# Helical recognition of a mycobacterial ESAT-6-like protein

A tyrosine stood out on the long helical face of the target, an ESAT-6-like protein from Mycobacteriaceae. Both helices of an 87-residue minibinder met it, packing against its ring, and one also hydrogen-bonded to it. All complexes described here were modeled, and all binding outcomes were predicted from them rather than measured.

Target sequence: MSQIRHSFAAIEGQLAEMTGTVAVLTAKREEMDSELTTWTNYWHGDAHEAANQFSRRVTSTLDNVITATNNYIKKANIANEEMRAQEATNAAQWA

Starting binder: MIKEILSDKFDEVIKEIESAISEIDKADKEFAKEVDFFPSMIKPDHPKERGKRLEELLLENLKELKKLSFFFEKQKEEYKKIKKKIK

This is the structural model for those sequences.
Amino acid sequence: MSQIRHSFAAIEGQLAEMTGTVAVLTAKREEMDSELTTWTNYWHGDAHEAANQFSRRVTSTLDNVITATNNYIKKANIANEEMRAQEATNAAQWA
Amino acid sequence: MIKEILSDKFDEVIKEIESAISEIDKADKEFAKEVDFFPSMIKPDHPKERGKRLEELLLENLKELKKLSFFFEKQKEEYKKIKKKIK
């Protein structure tokens, strides 16, 4: 019982860290928009198209990670709440 | 029944973690390649080139991606520990 509680506490602490990490990533990803725009517009012709393709690859990659991480955090918080409530019910039956 | 319901919930979360790890590992590899490539797209002798702040942001985002990967692996470890205890 206490080992399961320790694991839930570790999971929730890790989720808090992940929430902060994705917030930093989101903020830096948003700052990148103006920097990418400035940088891509510096180039012309084929170089401009290459800069645009680079911009799309890096922003798409970051957006996919941000979305996947936020979706996981939401699902994990719901699941942990349900599992903690169930674990508490099981413990009460033995008290 | 309760034991089976909890085991199914853990399996679902572990599956979500493994899916997220797969996406993030792919993103880490792709993003690291772009970060390594980006200096070749900066011309340091060109007066209008202004890629230094962008390079800094790319490096910081790569750092944050690696932190996420680390925490997803720790999540998987902890959920597997709980699943073993409830089987």

Each variant carried several binder substitutions and was compared with the template, the best design up to that point.

## 1. E60D, E64Q, F72S, K74W

Introduced into the starting template, E60D, E64Q, F72S and K74W produced a large loss in predicted binding. Binder F72 had packed against target M18, T69 and Y72, whereas serine only grazed M18. That lost packing probably outweighed the new salt bridge from D60 to target K28. Binder position 64 also lost target T21.

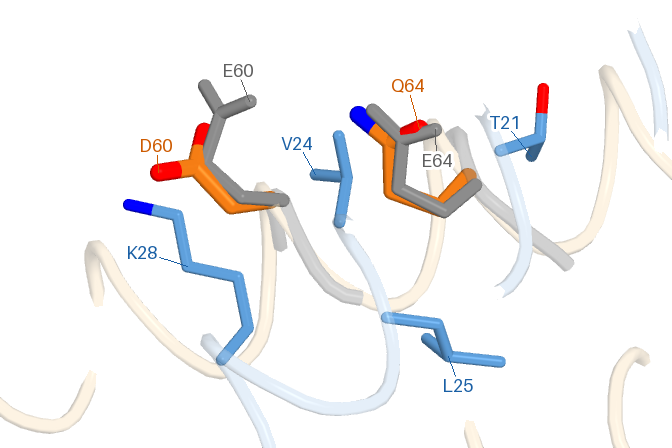
E64Q and E60D are shown with target T21, V24, L25 and K28, with old side chains gray, new ones orange and target residues blue. Each close-up shows one of several predicted models, with close polar atoms joined by dashes; the text follows the consensus of the predictions, so the two can differ.

## 2. L65F, E78Q, I86T

In this binder, L65F, E78Q and I86T left predicted binding essentially unaltered. F65 retained target L62 and V65 and added L25, suggesting room for a larger hydrophobic group. Q78 preserved the hydrogen bond to target S7.

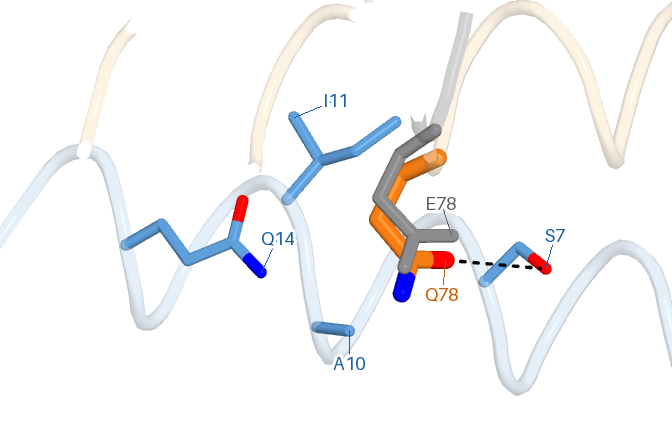
E78Q is shown with target S7, A10, I11 and Q14.

## 3. E34G, L58V, E78K

The E34G, L58V, E78K variant looked about even with the template in the prediction. Glycine surrendered the salt bridge to target R57, valine still reached target F54, and lysine hydrogen-bonded to target Q14 in place of S7. The bridge appeared dispensable, although compensation was possible.

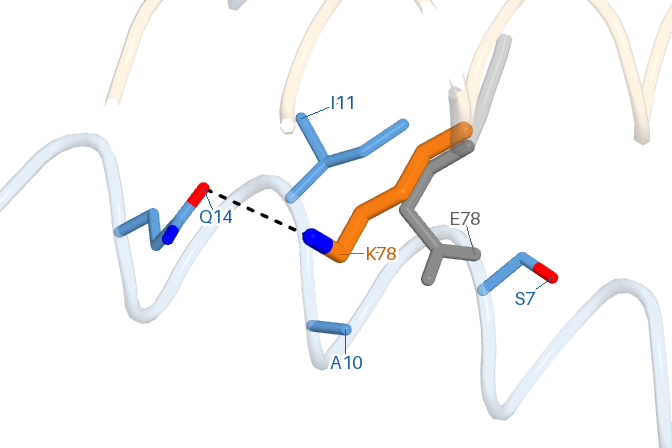
E78K appears beside target S7, A10, I11 and Q14.

## 4. I2V, E34K, R53Y, L58E

The binder bearing I2V, E34K, R53Y and L58E was predicted to hold the target less well than the template did. Binder position 58 exchanged target F54 and V58 for M32, and a carboxylate was probably costly in such nonpolar surroundings. K34 also gave up the salt bridge to target R57, though binder E30 formed one instead.

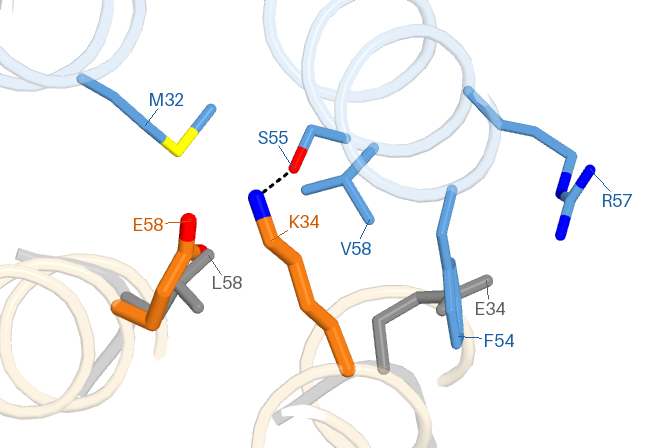
E34K and L58E are shown with target M32, F54, S55, R57 and V58.

## 5. E16R, F37A, E49L, L65P

With E16R, F37A, E49L and L65P, the modeled interaction lost much of its strength. Proline abandoned target L62 and V65 and, lacking a backbone amide hydrogen, may have disturbed the binder's second helix. R16 lost the salt bridge to target K75. New packing of L49 against target Y42 and W43 did not compensate.

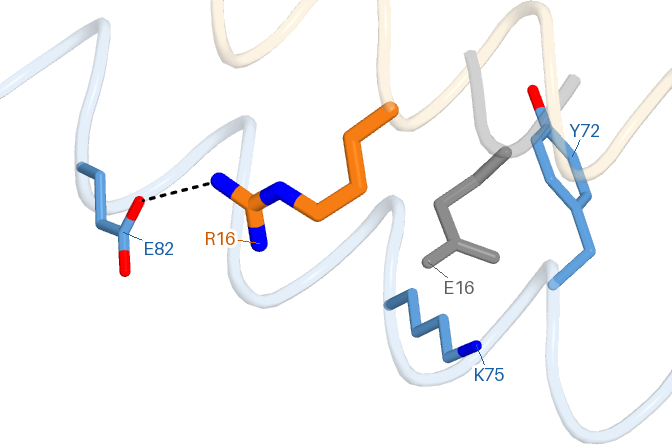
E16R is drawn with target Y72, K75 and E82.

## 6. E16F, F31M, E78Y

Placed in the template, E16F, F31M and E78Y produced a loss in computed binding. The ring of binder F31 had spanned target V58, T61 and L62, but methionine reached only L62. The salt bridge to target K75 and the hydrogen bond to target S7 also disappeared, so no single cause could be assigned.

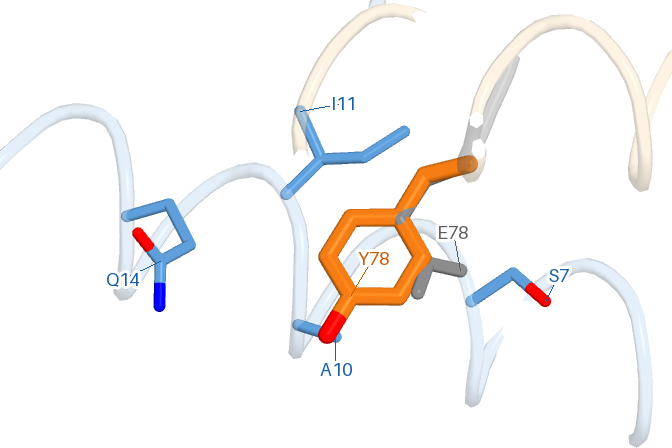
E78Y is shown with target S7, A10, I11 and Q14.

## 7. F10A, E78L, I82L

Together, F10A, E78L and I82L boosted predicted binding, and this variant became the template. L78 gave up the hydrogen bond to target S7 but lay against target A10, I11 and Q14. L82 kept target S7 and F8 while adding I4 and M83. Leucines plausibly suited this largely nonpolar patch well enough to offset the packing that binder F10 had made with target M83.

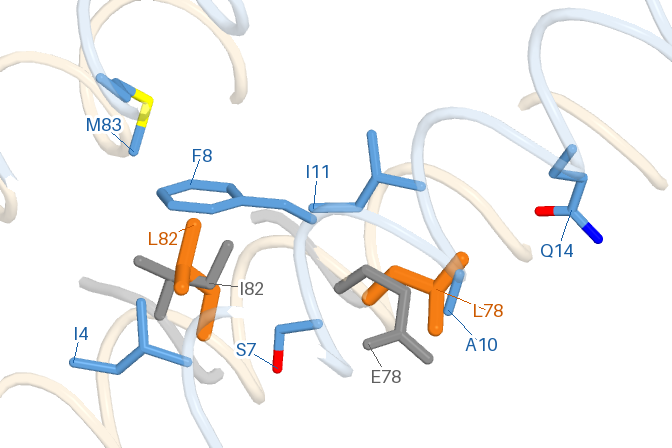
I82L and E78L appear with target I4, S7, F8, A10, I11, Q14 and M83.

## 8. D45N, L58K, F71Q

The D45N, L58K, F71Q variant looked like a step backward in predicted binding. Binder L58 had rested against target M32 and F54, whereas the charged lysine scarcely reached M32. Q71 hydrogen-bonded to target T21 but lost Q14 and E17, and binder loop residue 45 lost its backbone hydrogen bond to target Y42.

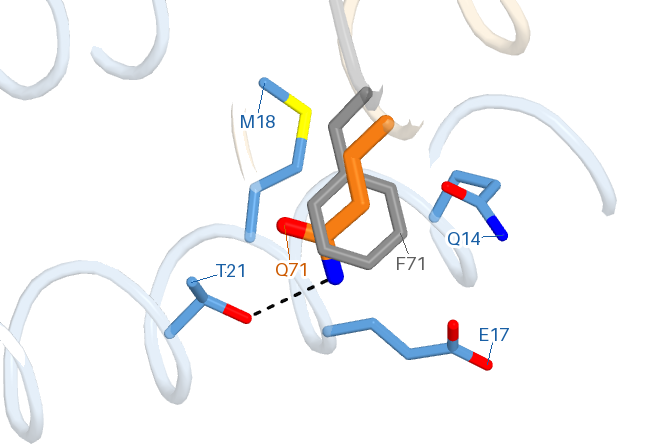
F71Q is shown with target Q14, E17, M18 and T21.

## 9. A27Q, L57Y, K67Y

The binder bearing A27Q, L57Y and K67Y was expected to bind about as well as the template. Y57 preserved leucine's packing against target E31, M32 and E35. Q27 added packing and a hydrogen bond to target N64, while Y67 drew away from target T21.

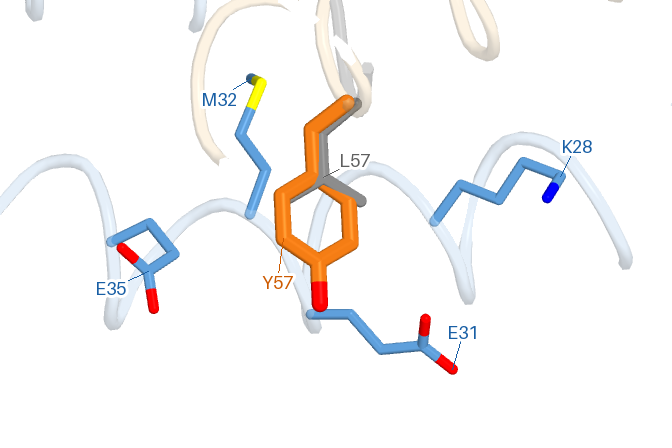
L57Y is drawn with target K28, E31, M32 and E35.

## 10. I2Y, E34L, F72Q, K74N

The modeled interaction of the I2Y, E34L, F72Q, K74N variant was weaker than the template's. Binder Q72 kept target M18 and Y72 but lost T69, again suggesting that a polar group was a poor replacement for the ring. L34 retained its packing without the salt bridge to target R57.

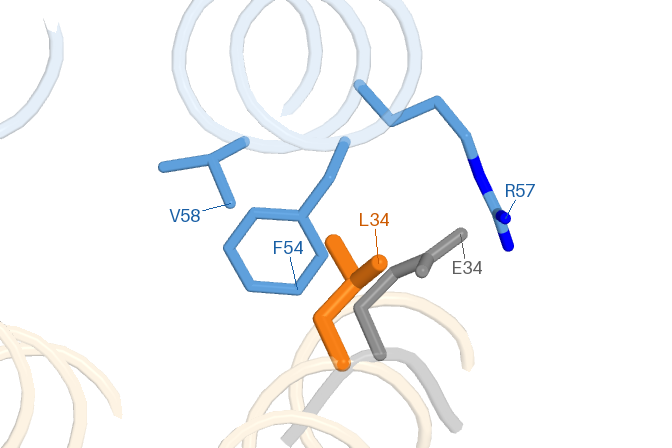
E34L is shown with target F54, R57 and V58.

## 11. E23R, L58A, E64A, F71Y

Introduced into the template, E23R, L58A, E64A and F71Y lowered predicted binding. A58 no longer reached target F54, A64 lost target V24, and Y71 lost target Q14 and T21. Thinner packing along the binder's second helix was the likely cost.

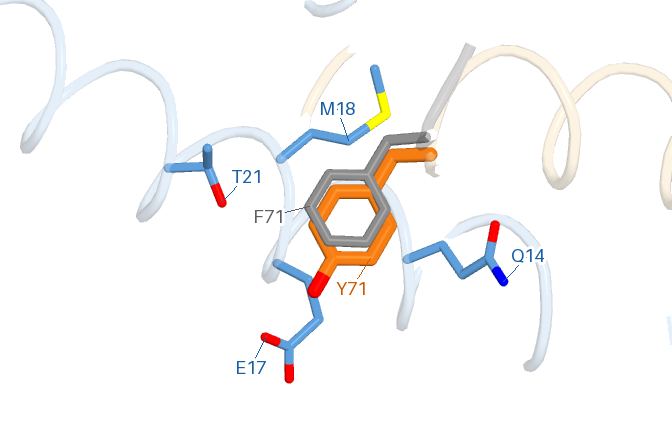
F71Y appears beside target Q14, E17, M18 and T21.

## 12. I5L, P47G, L68V

In this binder, I5L, P47G and L68V did not appreciably alter computed binding. Binder position 68 switched from target T21 to T69, while L5 and G47 only brushed target Q86 and Y42, respectively. These contacts seemed tolerant of change.

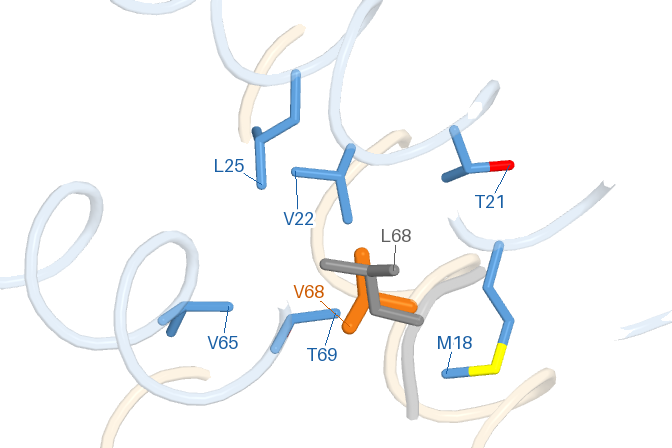
L68V is shown with target M18, T21, V22, L25, V65 and T69.

## 13. F31K, L57K, L78M

The F31K, L57K, L78M variant looked like a major setback in the prediction. Binder K31 made no lasting contact where phenylalanine had covered target V58, T61 and L62. This was the most evident cause, since M78 and K57 kept their packing partners and K57 even gained a salt bridge to target E31.

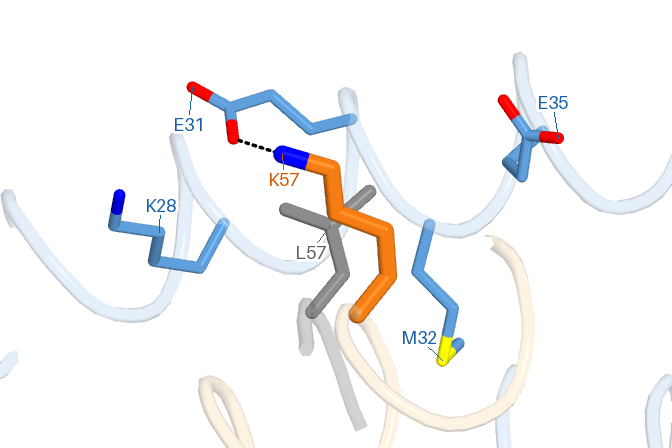
L57K is drawn with target K28, E31, M32 and E35.

## 14. E23K, F38Y, L57N, F71L

The binder bearing E23K, F38Y, L57N and F71L was predicted to hold the target far less well than the template did. Y38 lost target W39, and L71 lost target Q14 and T21. N57 hydrogen-bonded to the backbone of target K28 but relinquished E31 and E35. The packing losses probably accumulated.

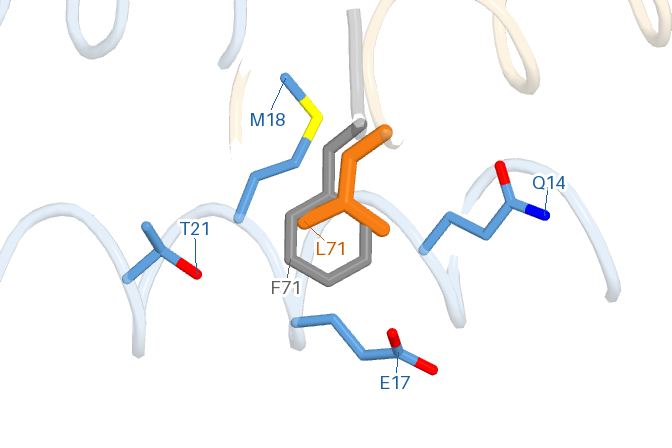
F71L is shown with target Q14, E17, M18 and T21.

## 15. V13I, I17T, E34D, E64L

With V13I, I17T, E34D and E64L, the modeled interaction gained strength, and this variant became the template. Binder position 13 moved from target Y72 to A76 and A79, while T17 hydrogen-bonded to that tyrosine. L64 lay against target V24, L25 and K28, plausibly matching their hydrocarbon surfaces better than glutamate had. D34 preserved the salt bridge to target R57. No substitution could be credited alone.

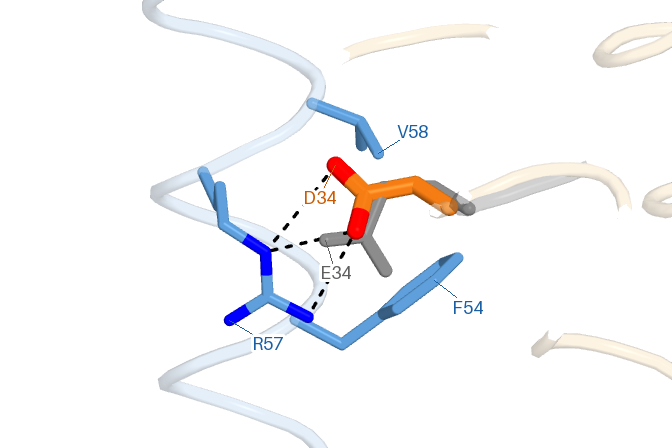
E34D appears with target F54, R57 and V58.

## 16. K26A, D34L, K85E

Introduced into the new template, K26A, D34L and K85E produced no net change in predicted binding. L34 kept its packing, and binder E30 took over the salt bridge to target R57. E85 still hydrogen-bonded to target S7, and binder position 26 remained without steady contact.

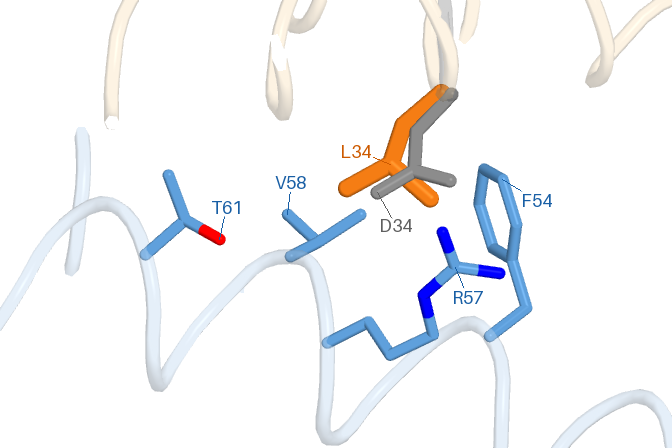
D34L is shown with target F54, R57, V58 and T61.

## The resulting design

Variant 15 was the best overall, with stronger predicted binding than the starting binder and a confidently modeled interface. It carried F10A, V13I, I17T, E34D, E64L, E78L and I82L.

Final sequence: MIKEILSDKADEIIKETESAISEIDKADKEFAKDVDFFPSMIKPDHPKERGKRLEELLLENLKLLKKLSFFFEKQKELYKKLKKKIK

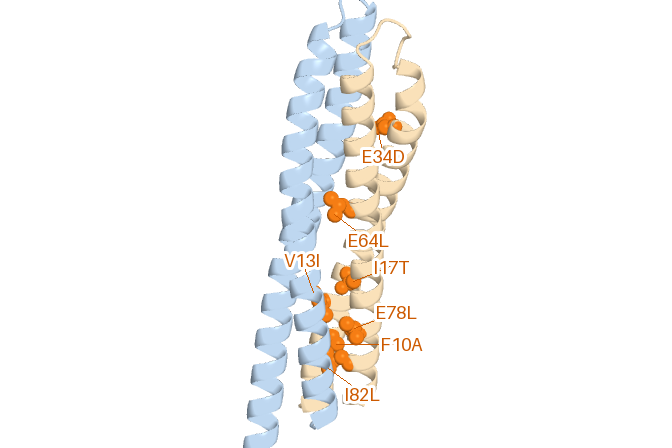
The final complex is shown with the target pale blue, the binder pale orange and side chains that differ from the start as orange spheres.

## What the target asked of a binder

The predictions favored an extended hydrophobic face, although the role of each position was inferred from grouped substitutions. Phenylalanines appeared to carry the interface: binder F31 against target V58, T61 and L62; F38 against target W39 and F54; F71 against the target helix from Q14 to T21; and F72 against target M18, T69 and Y72.

Between these rings, binder position 58 accepted leucine or valine, position 57 leucine or tyrosine, and position 65 leucine or phenylalanine. Gains accompanied leucines at binder positions 64, 78 and 82, isoleucine at 13, and a threonine at 17 that hydrogen-bonded to target Y72. An acid at binder position 34 seemed optional.

The predictions disfavored variants that replaced those four phenylalanines, placed a charge or alanine at binder position 58, put lysine or asparagine at 57, or introduced proline at 65. New salt bridges and hydrogen bonds did not rescue variants that had given up this aromatic packing.